The target was an HPt domain-containing protein from Gammaproteobacteria.

Target sequence: MSDSTIVGDDEVPKWDIALEGLAKEAHRMKGGALNIDDFHRLALDNKIRFDDIMVTMFELCIHGEWQYIKDSTPVKITRETLDQLYVNARLQEKDLRGFTGEWRPVLRDSVATA

Starting nanobody (VHH) binder: QVQLVETGGGLVQPGGSLRLSCTASGFTSGLYFMNWVRQAPGKGLEWLSSIFGSGDITTYADSVKGRFTISRDNAKNTLYLQMNSLQPDDTAVYFCARGFPLRGKLYVDYWGQGTQVTVSS

In silico complex, binder last:
Amino acid sequence: MSDSTIVGDDEVPKWDIALEGLAKEAHRMKGGALNIDDFHRLALDNKIRFDDIMVTMFELCIHGEWQYIKDSTPVKITRETLDQLYVNARLQEKDLRGFTGEWRPVLRDSVATA
Amino acid sequence: QVQLVETGGGLVQPGGSLRLSCTASGFTSGLYFMNWVRQAPGKGLEWLSSIFGSGDITTYADSVKGRFTISRDNAKNTLYLQMNSLQPDDTAVYFCARGFPLRGKLYVDYWGQGTQVTVSS
Repeated sequence: MSDSTIVGDDEVPKWDIALEGLAKEAHRMKGGALNIDDFHRLALDNKIRFDDIMVTMFELCIHGEWQYIKDSTPVKITRETLDQLYVNARLQEKDLRGFTGEWRPVLRDSVATA
Repeated sequence: QVQLVETGGGLVQPGGSLRLSCTASGFTSGLYFMNWVRQAPGKGLEWLSSIFGSGDITTYADSVKGRFTISRDNAKNTLYLQMNSLQPDDTAVYFCARGFPLRGKLYVDYWGQGTQVTVSS
């Protein structure tokens, strides 16, 4: 799959930072990876739609910024994964029945790993 | 087969308005971030606006904030850009794009063909 990238100026959108920021805070406060129930709570607490959060989390996984883990094993989330979800207009929890694993951010800034 | 088709471009005088539409097929547009991007003659691609799958959250480049409004109708798989107070430097080809903004980049996997907007006296 060939992707195009736009390298913008100061105005390239940063809204991924806002939603990801909420998810990162939830991860830090929980002290561990986040599951679907955690994302439902995040949606309710912040008055953000659940489908907007979940699509964002899938995109973060596709781009390698977050990781989905099922049965202690990283599971790759791809464009095909997202394209194959059945959706009647928008993503609902029932469409995610098979996603019983957890999401965590990929740590990239660890310099002194023992 | 994923397809994005833009309509609504044309010639308009400075201060005028246009509404662009982008009809999506081959995917459920409500599952995806959608974007408007333009390319002025001889220049690179410029991100203008993004909208979440639901339509509830939008963001804009400073150059168009207050003048342009992105919206979507997921029942019709259609994305819109309302452009007001158009100026000559808004002259460009306007693209609808399925793509995710991340870390100061927009990652586009599908582009429309583009529609020309010309702002001239």

Every structure and outcome described here was computed rather than measured.

The first variant carried Y32→P in the binder's CDR1, where tyrosine lay against target L82 and hydrogen-bonded to D83. The predicted outcome for engagement of the target was an improvement. Proline met target Y86, and binder S29 gained a backbone hydrogen bond with target A89, suggesting that the rigid ring reshaped the loop. This variant became the reference, the design carried forward until another improved on it.

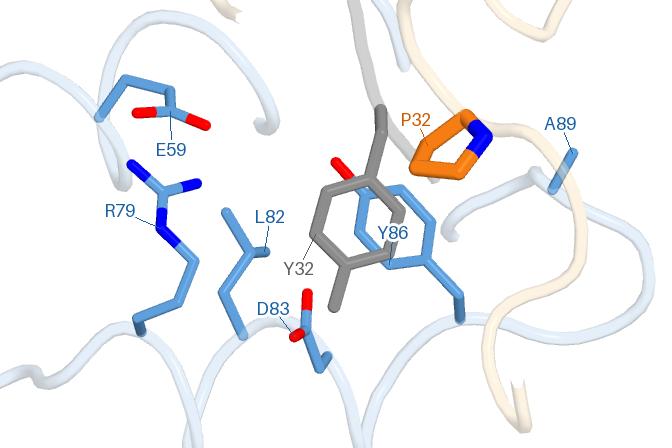
Y32→P near target L82, D83 and Y86, with the old side chain gray, the new one orange and target residues blue. Only one of the repeated predictions is pictured each time, with dashes for its possible hydrogen bonds; the text goes by what most predictions agree on, which may be fewer bonds.

In CDR3, P101→H replaced a proline resting on target P13. Our calculations indicated that it strongly disfavored complex formation. Histidine touched both V12 and P13 of the target, so the cost may have lain in losing proline's backbone constraint.

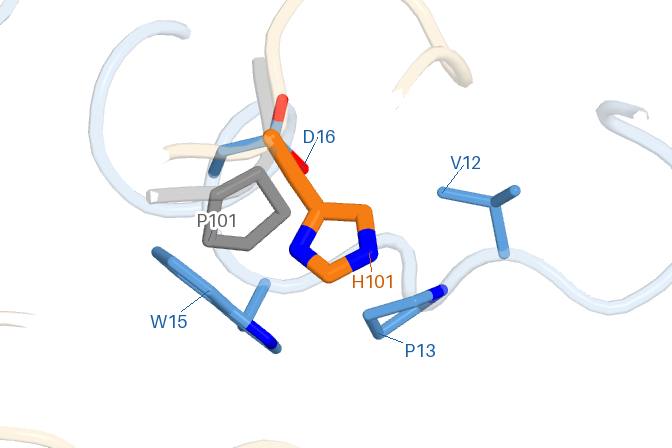
P101→H beside target V12 and P13.

S50→D in CDR2 was paired with D109→T in CDR3; the serine had grazed target P13, and the aspartate target S4 and R79. The pair was predicted to bind more loosely than the reference. Binder D50 hydrogen-bonded to target W15, while T109 stayed peripheral. A charge beside nonpolar rings may have been costly, but neither mutation was tested alone.

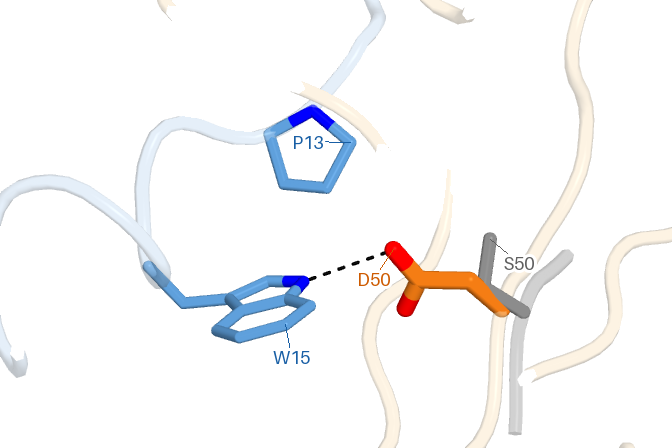
S50→D near target P13 and W15.

Next came S54→G and L102→M. Serine had hydrogen-bonded to target D52 and touched R90, while leucine contacted target D16 and H63. The computed outcome was an improvement, and both mutations entered the reference. Glycine's backbone hydrogen-bonded to target R49, and methionine added target E59 and L60 to leucine's contacts. Its flexible chain may have fitted this helical surface better, although the credit could not be divided.

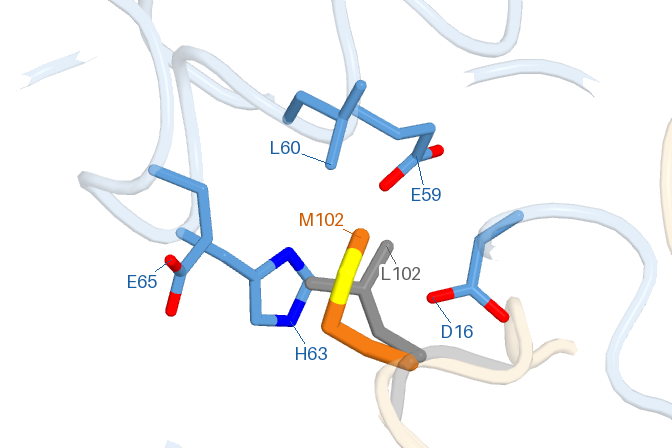
L102→M among target D16, E59, L60 and H63.

F100→N removed a CDR3 ring nestled against target D16, V55, T56 and E59. Calculations indicated that this greatly disfavored the complex. Asparagine retained only E59, presumably being too small and polar to cover the patch.

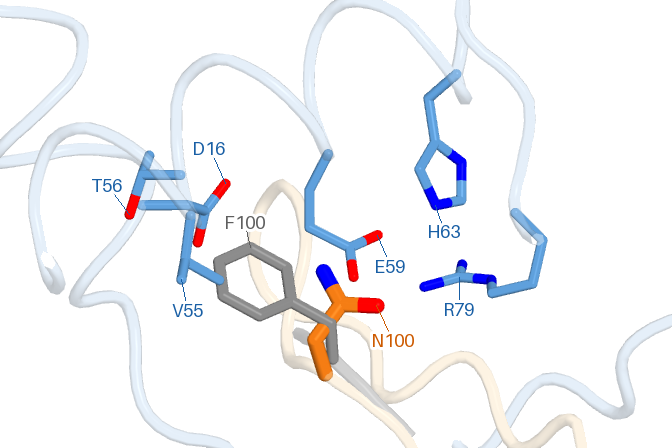
F100→N with target D16, V55, T56 and E59.

F100→R changed the same ring, while R103→W replaced an arginine salt-bridged to target E20 and E65. Modelled binding was far looser than for the reference. Binder R100 reached only target V55 and E59. Tryptophan kept the backbone hydrogen bond to target D16 and lay against L60, H63 and E65, but this packing apparently could not offset the missing phenyl ring and salt bridges.

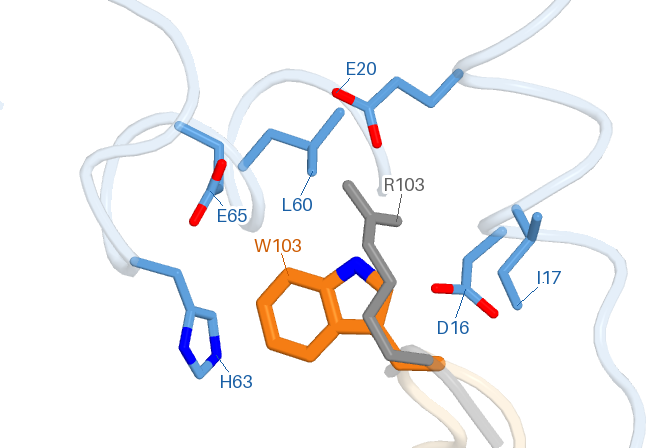
R103→W near target E20, L60, H63 and E65.

R98→S shortened a CDR3 residue that formed a salt bridge with target D83 while lying near the positive R79. The predicted outcome was a large loss. Serine made no lasting target contact, suggesting that the bridge had been worth more than any repulsion from R79.

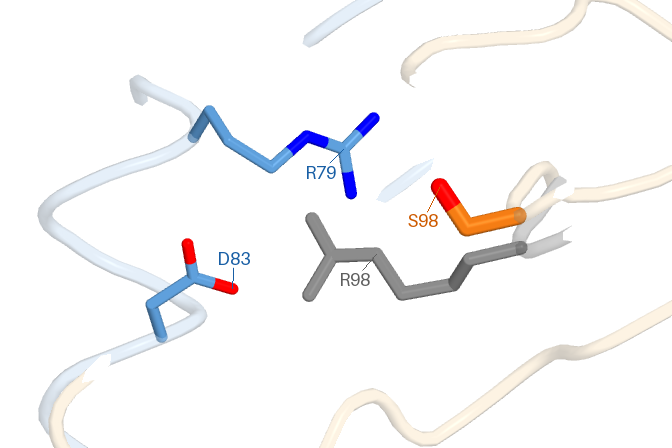
R98→S opposite target R79 and D83.

L106→Y altered a CDR3 leucine that paired its backbone with target strand residue V7 and pressed against V7 and V12. The calculations weighed heavily against complex formation. The binder could not be placed reliably, perhaps because tyrosine was too bulky to allow the backbone pairing.

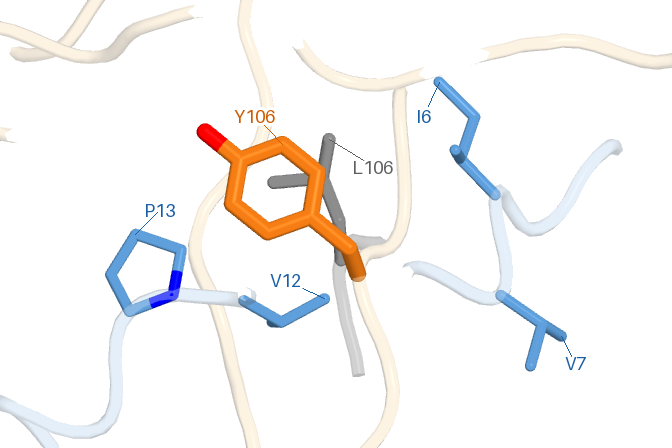
L106→Y beside target V7 and V12.

F33→I in CDR1 accompanied G54→Y; phenylalanine had touched target V55, and glycine had hydrogen-bonded to target R49. Much looser binding was predicted. Isoleucine contacted target W15 instead, and tyrosine lay against target R49 and R90, hydrogen-bonding to the latter. Binder S29 lost its hold on target D83, Y86 and A89, so either mutation may have displaced CDR1.

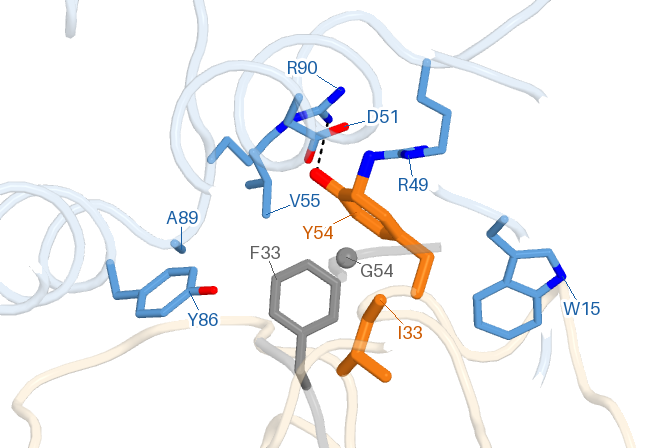
F33→I and G54→Y with target W15, R49, V55 and R90.

F33→W alone enlarged the ring that touched target V55. The computed result was a large loss of engagement. Like isoleucine, tryptophan met target W15 instead, and binder S29 lost its bond to target A89. Shape seemed to matter here beyond hydrophobicity.

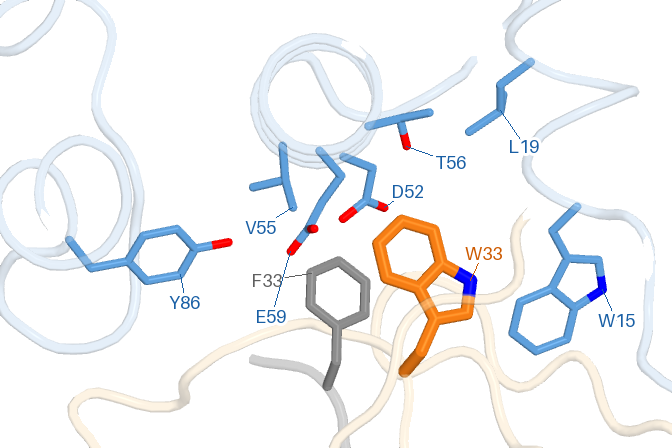
F33→W near target W15 and V55.

P101→S and K105→L changed a proline now lying on target P13 and W15 and a lysine lying on target I6. Our calculations indicated that the pair strongly disfavored association. Leucine preserved the I6 contact and serine hydrogen-bonded to the P13 backbone, but binder F100 lost target D16. As with histidine, replacing proline may have loosened CDR3.

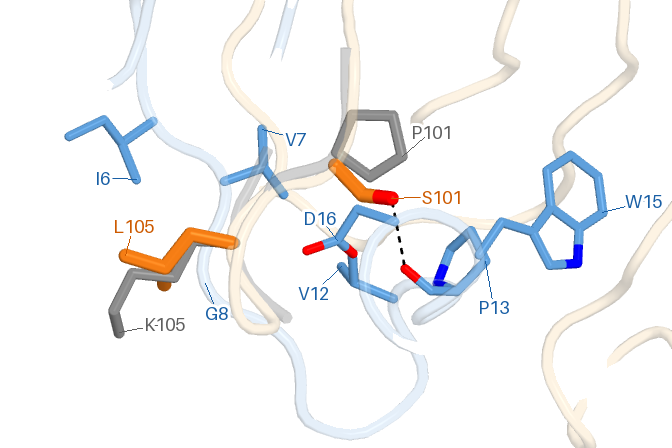
P101→S and K105→L alongside target I6, P13 and W15.

L106→G removed the side chain that met target V7 and V12. Binding was predicted to be far looser, and no dependable binding arrangement emerged. Glycine offers flexibility and little packing; taken with the tyrosine result, this suggested a need for a medium-sized aliphatic group.

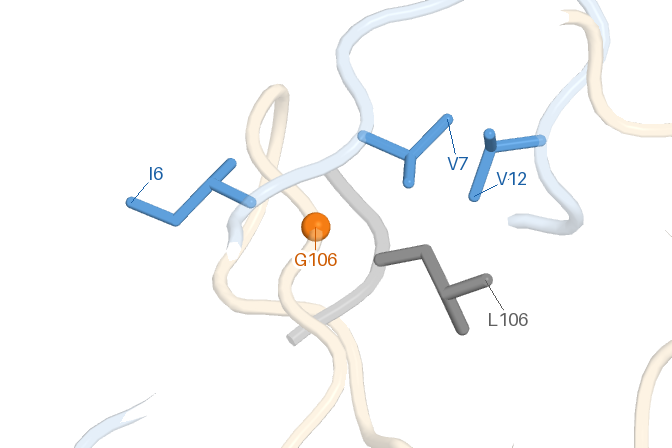
L106→G laid onto the reference pose, near target I6, V7 and V12.

L31→D changed a CDR1 leucine that only brushed target A89, while G54→S restored serine where glycine bonded to target R49. The predicted outcome was a loss. Serine also hydrogen-bonded to R49, but aspartate scarcely reached target R90, and binder S29 lost target D83, Y86 and A89. A disturbed CDR1 was a plausible cause.

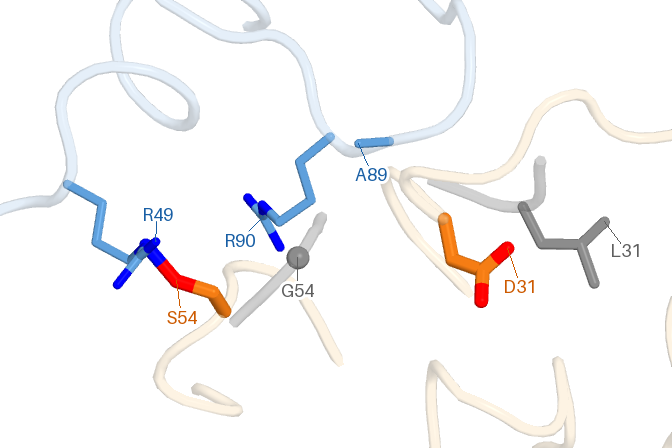
L31→D and G54→S near target R49, A89 and R90.

M102→F came with Y107→R. Methionine had contacted target D16, E59, L60 and H63, and tyrosine target I6 and H63. Calculations indicated that the pair disfavored complex formation. Phenylalanine lost E59 and arginine lost H63, so thinner coverage of this target helix may have been responsible.

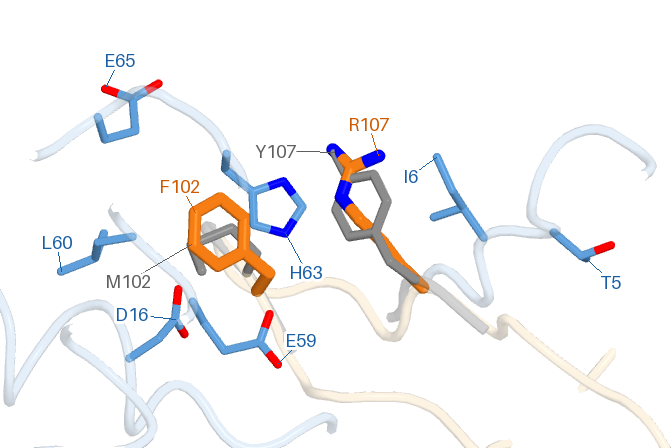
M102→F and Y107→R around target I6, E59, L60 and H63.

T28→I replaced a CDR1 threonine in marginal contact with target D83 and Y86. The model suggested looser binding than for the reference. Isoleucine found no steady partner, and binder S29 exchanged packing on target D83 for a hydrogen bond to its backbone. These small shifts did not clearly explain the result.

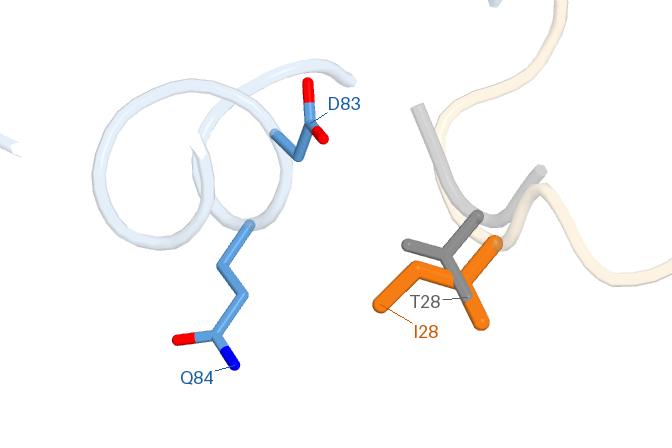
T28→I near target D83 and Q84.

F100→Y added a hydroxyl to the ring against target D16, V55, T56 and E59, while R103→G removed the arginine bridging target E20 and E65. The computed outcome was a large loss, with no trustworthy placement of the binder. Crowding by the hydroxyl or the missing charge could each have contributed.

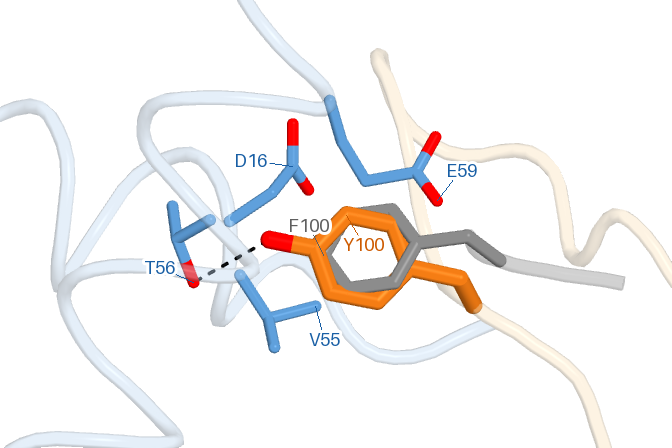
F100→Y with target D16, V55, T56 and E59.

L31→F and G104→R changed lightly engaged positions: leucine skimmed target A89, and the CDR3 glycine target D9, V12 and K14. Our calculations indicated that the pair strongly favored complex formation, and it joined the reference. Phenylalanine settled against target V55, L82 and Y86, while binder T28 took over from S29 in gripping the target loop around Y86. Arginine lay against target K14 despite their like charges. The new hydrophobic packing seemed the likelier explanation, but neither mutation was isolated.

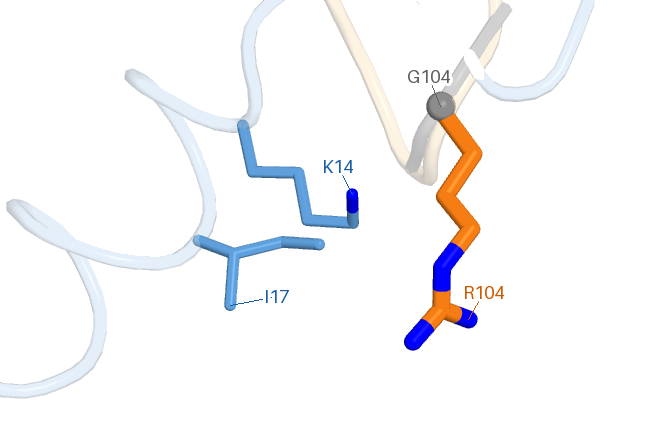
G104→R beside target K14 and I17.

F100→N returned with Y110→F in CDR3. The phenylalanine now also touched target W15, and the tyrosine hydrogen-bonded to target D83. Predicted binding was far looser than for the reference. Asparagine hydrogen-bonded to target H63 and R79 but kept only E59 of the ring's contacts, and binder F110 lost target D83. The earlier F100→N result suggested that losing the ring could suffice, leaving the hydroxyl's value uncertain.

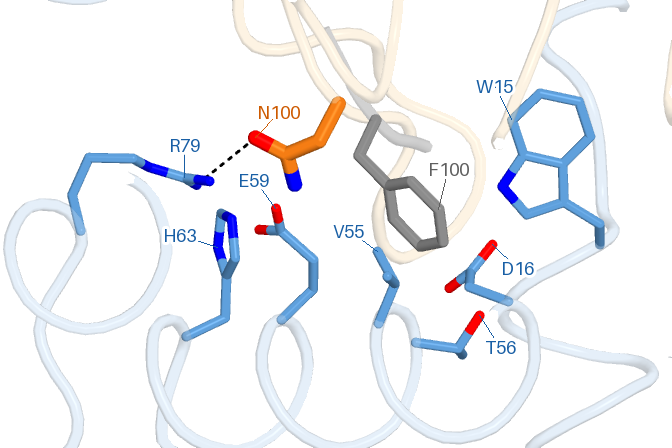
F100→N among target W15, V55, E59, H63 and R79.

P32→H and P101→T replaced a proline against target V55 and Y86 and another now against target D16. The predicted outcome was a large loss of engagement. The modelled complex was too uncertain to interpret, although releasing constraints in both loops was a reasonable explanation.

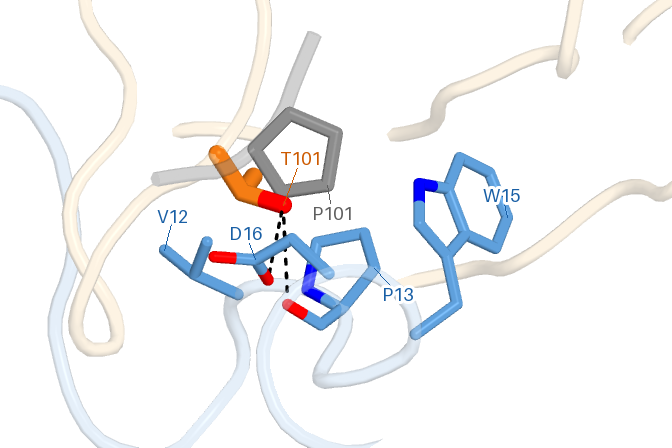
P101→T near target P13, W15 and D16.

The best design overall carried L31→F, Y32→P, S54→G, L102→M and G104→R. Its interface was modelled with confidence, and it was predicted to engage the target far better than the starting binder.

Final sequence: QVQLVETGGGLVQPGGSLRLSCTASGFTSGFPFMNWVRQAPGKGLEWLSSIFGGGDITTYADSVKGRFTISRDNAKNTLYLQMNSLQPDDTAVYFCARGFPMRRKLYVDYWGQGTQVTVSS

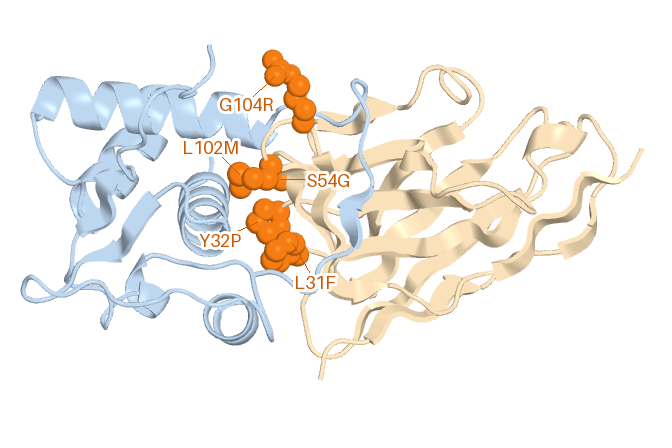
The whole final complex, with the target pale blue, the binder pale orange and side chains that differ from the start as orange spheres.

Against this target, the predictions favor a binder whose CDR3 combines close packing with matched charges. That means phenylalanine at 100 against target W15, V55 and T56, proline at 101, and probably a flexible methionine at 102 along target E59, L60 and H63. Arginine is favored at 98 for target D83, and probably at 103 for target E20 and E65, though 103 was never changed alone. Leucine at 106 supports backbone pairing with target V7.

In CDR1, they favor proline at 32 and phenylalanine at 33, and probably phenylalanine at 31 to cover target V55, L82 and Y86. Binder W47 and F52, never varied, add packing around target P13.

The predictions argue against replacing binder P101, making position 100 polar, resizing F33 or L106, and removing the salt-bridging arginines. New hydrogen bonds did not rescue variants that gave up these features.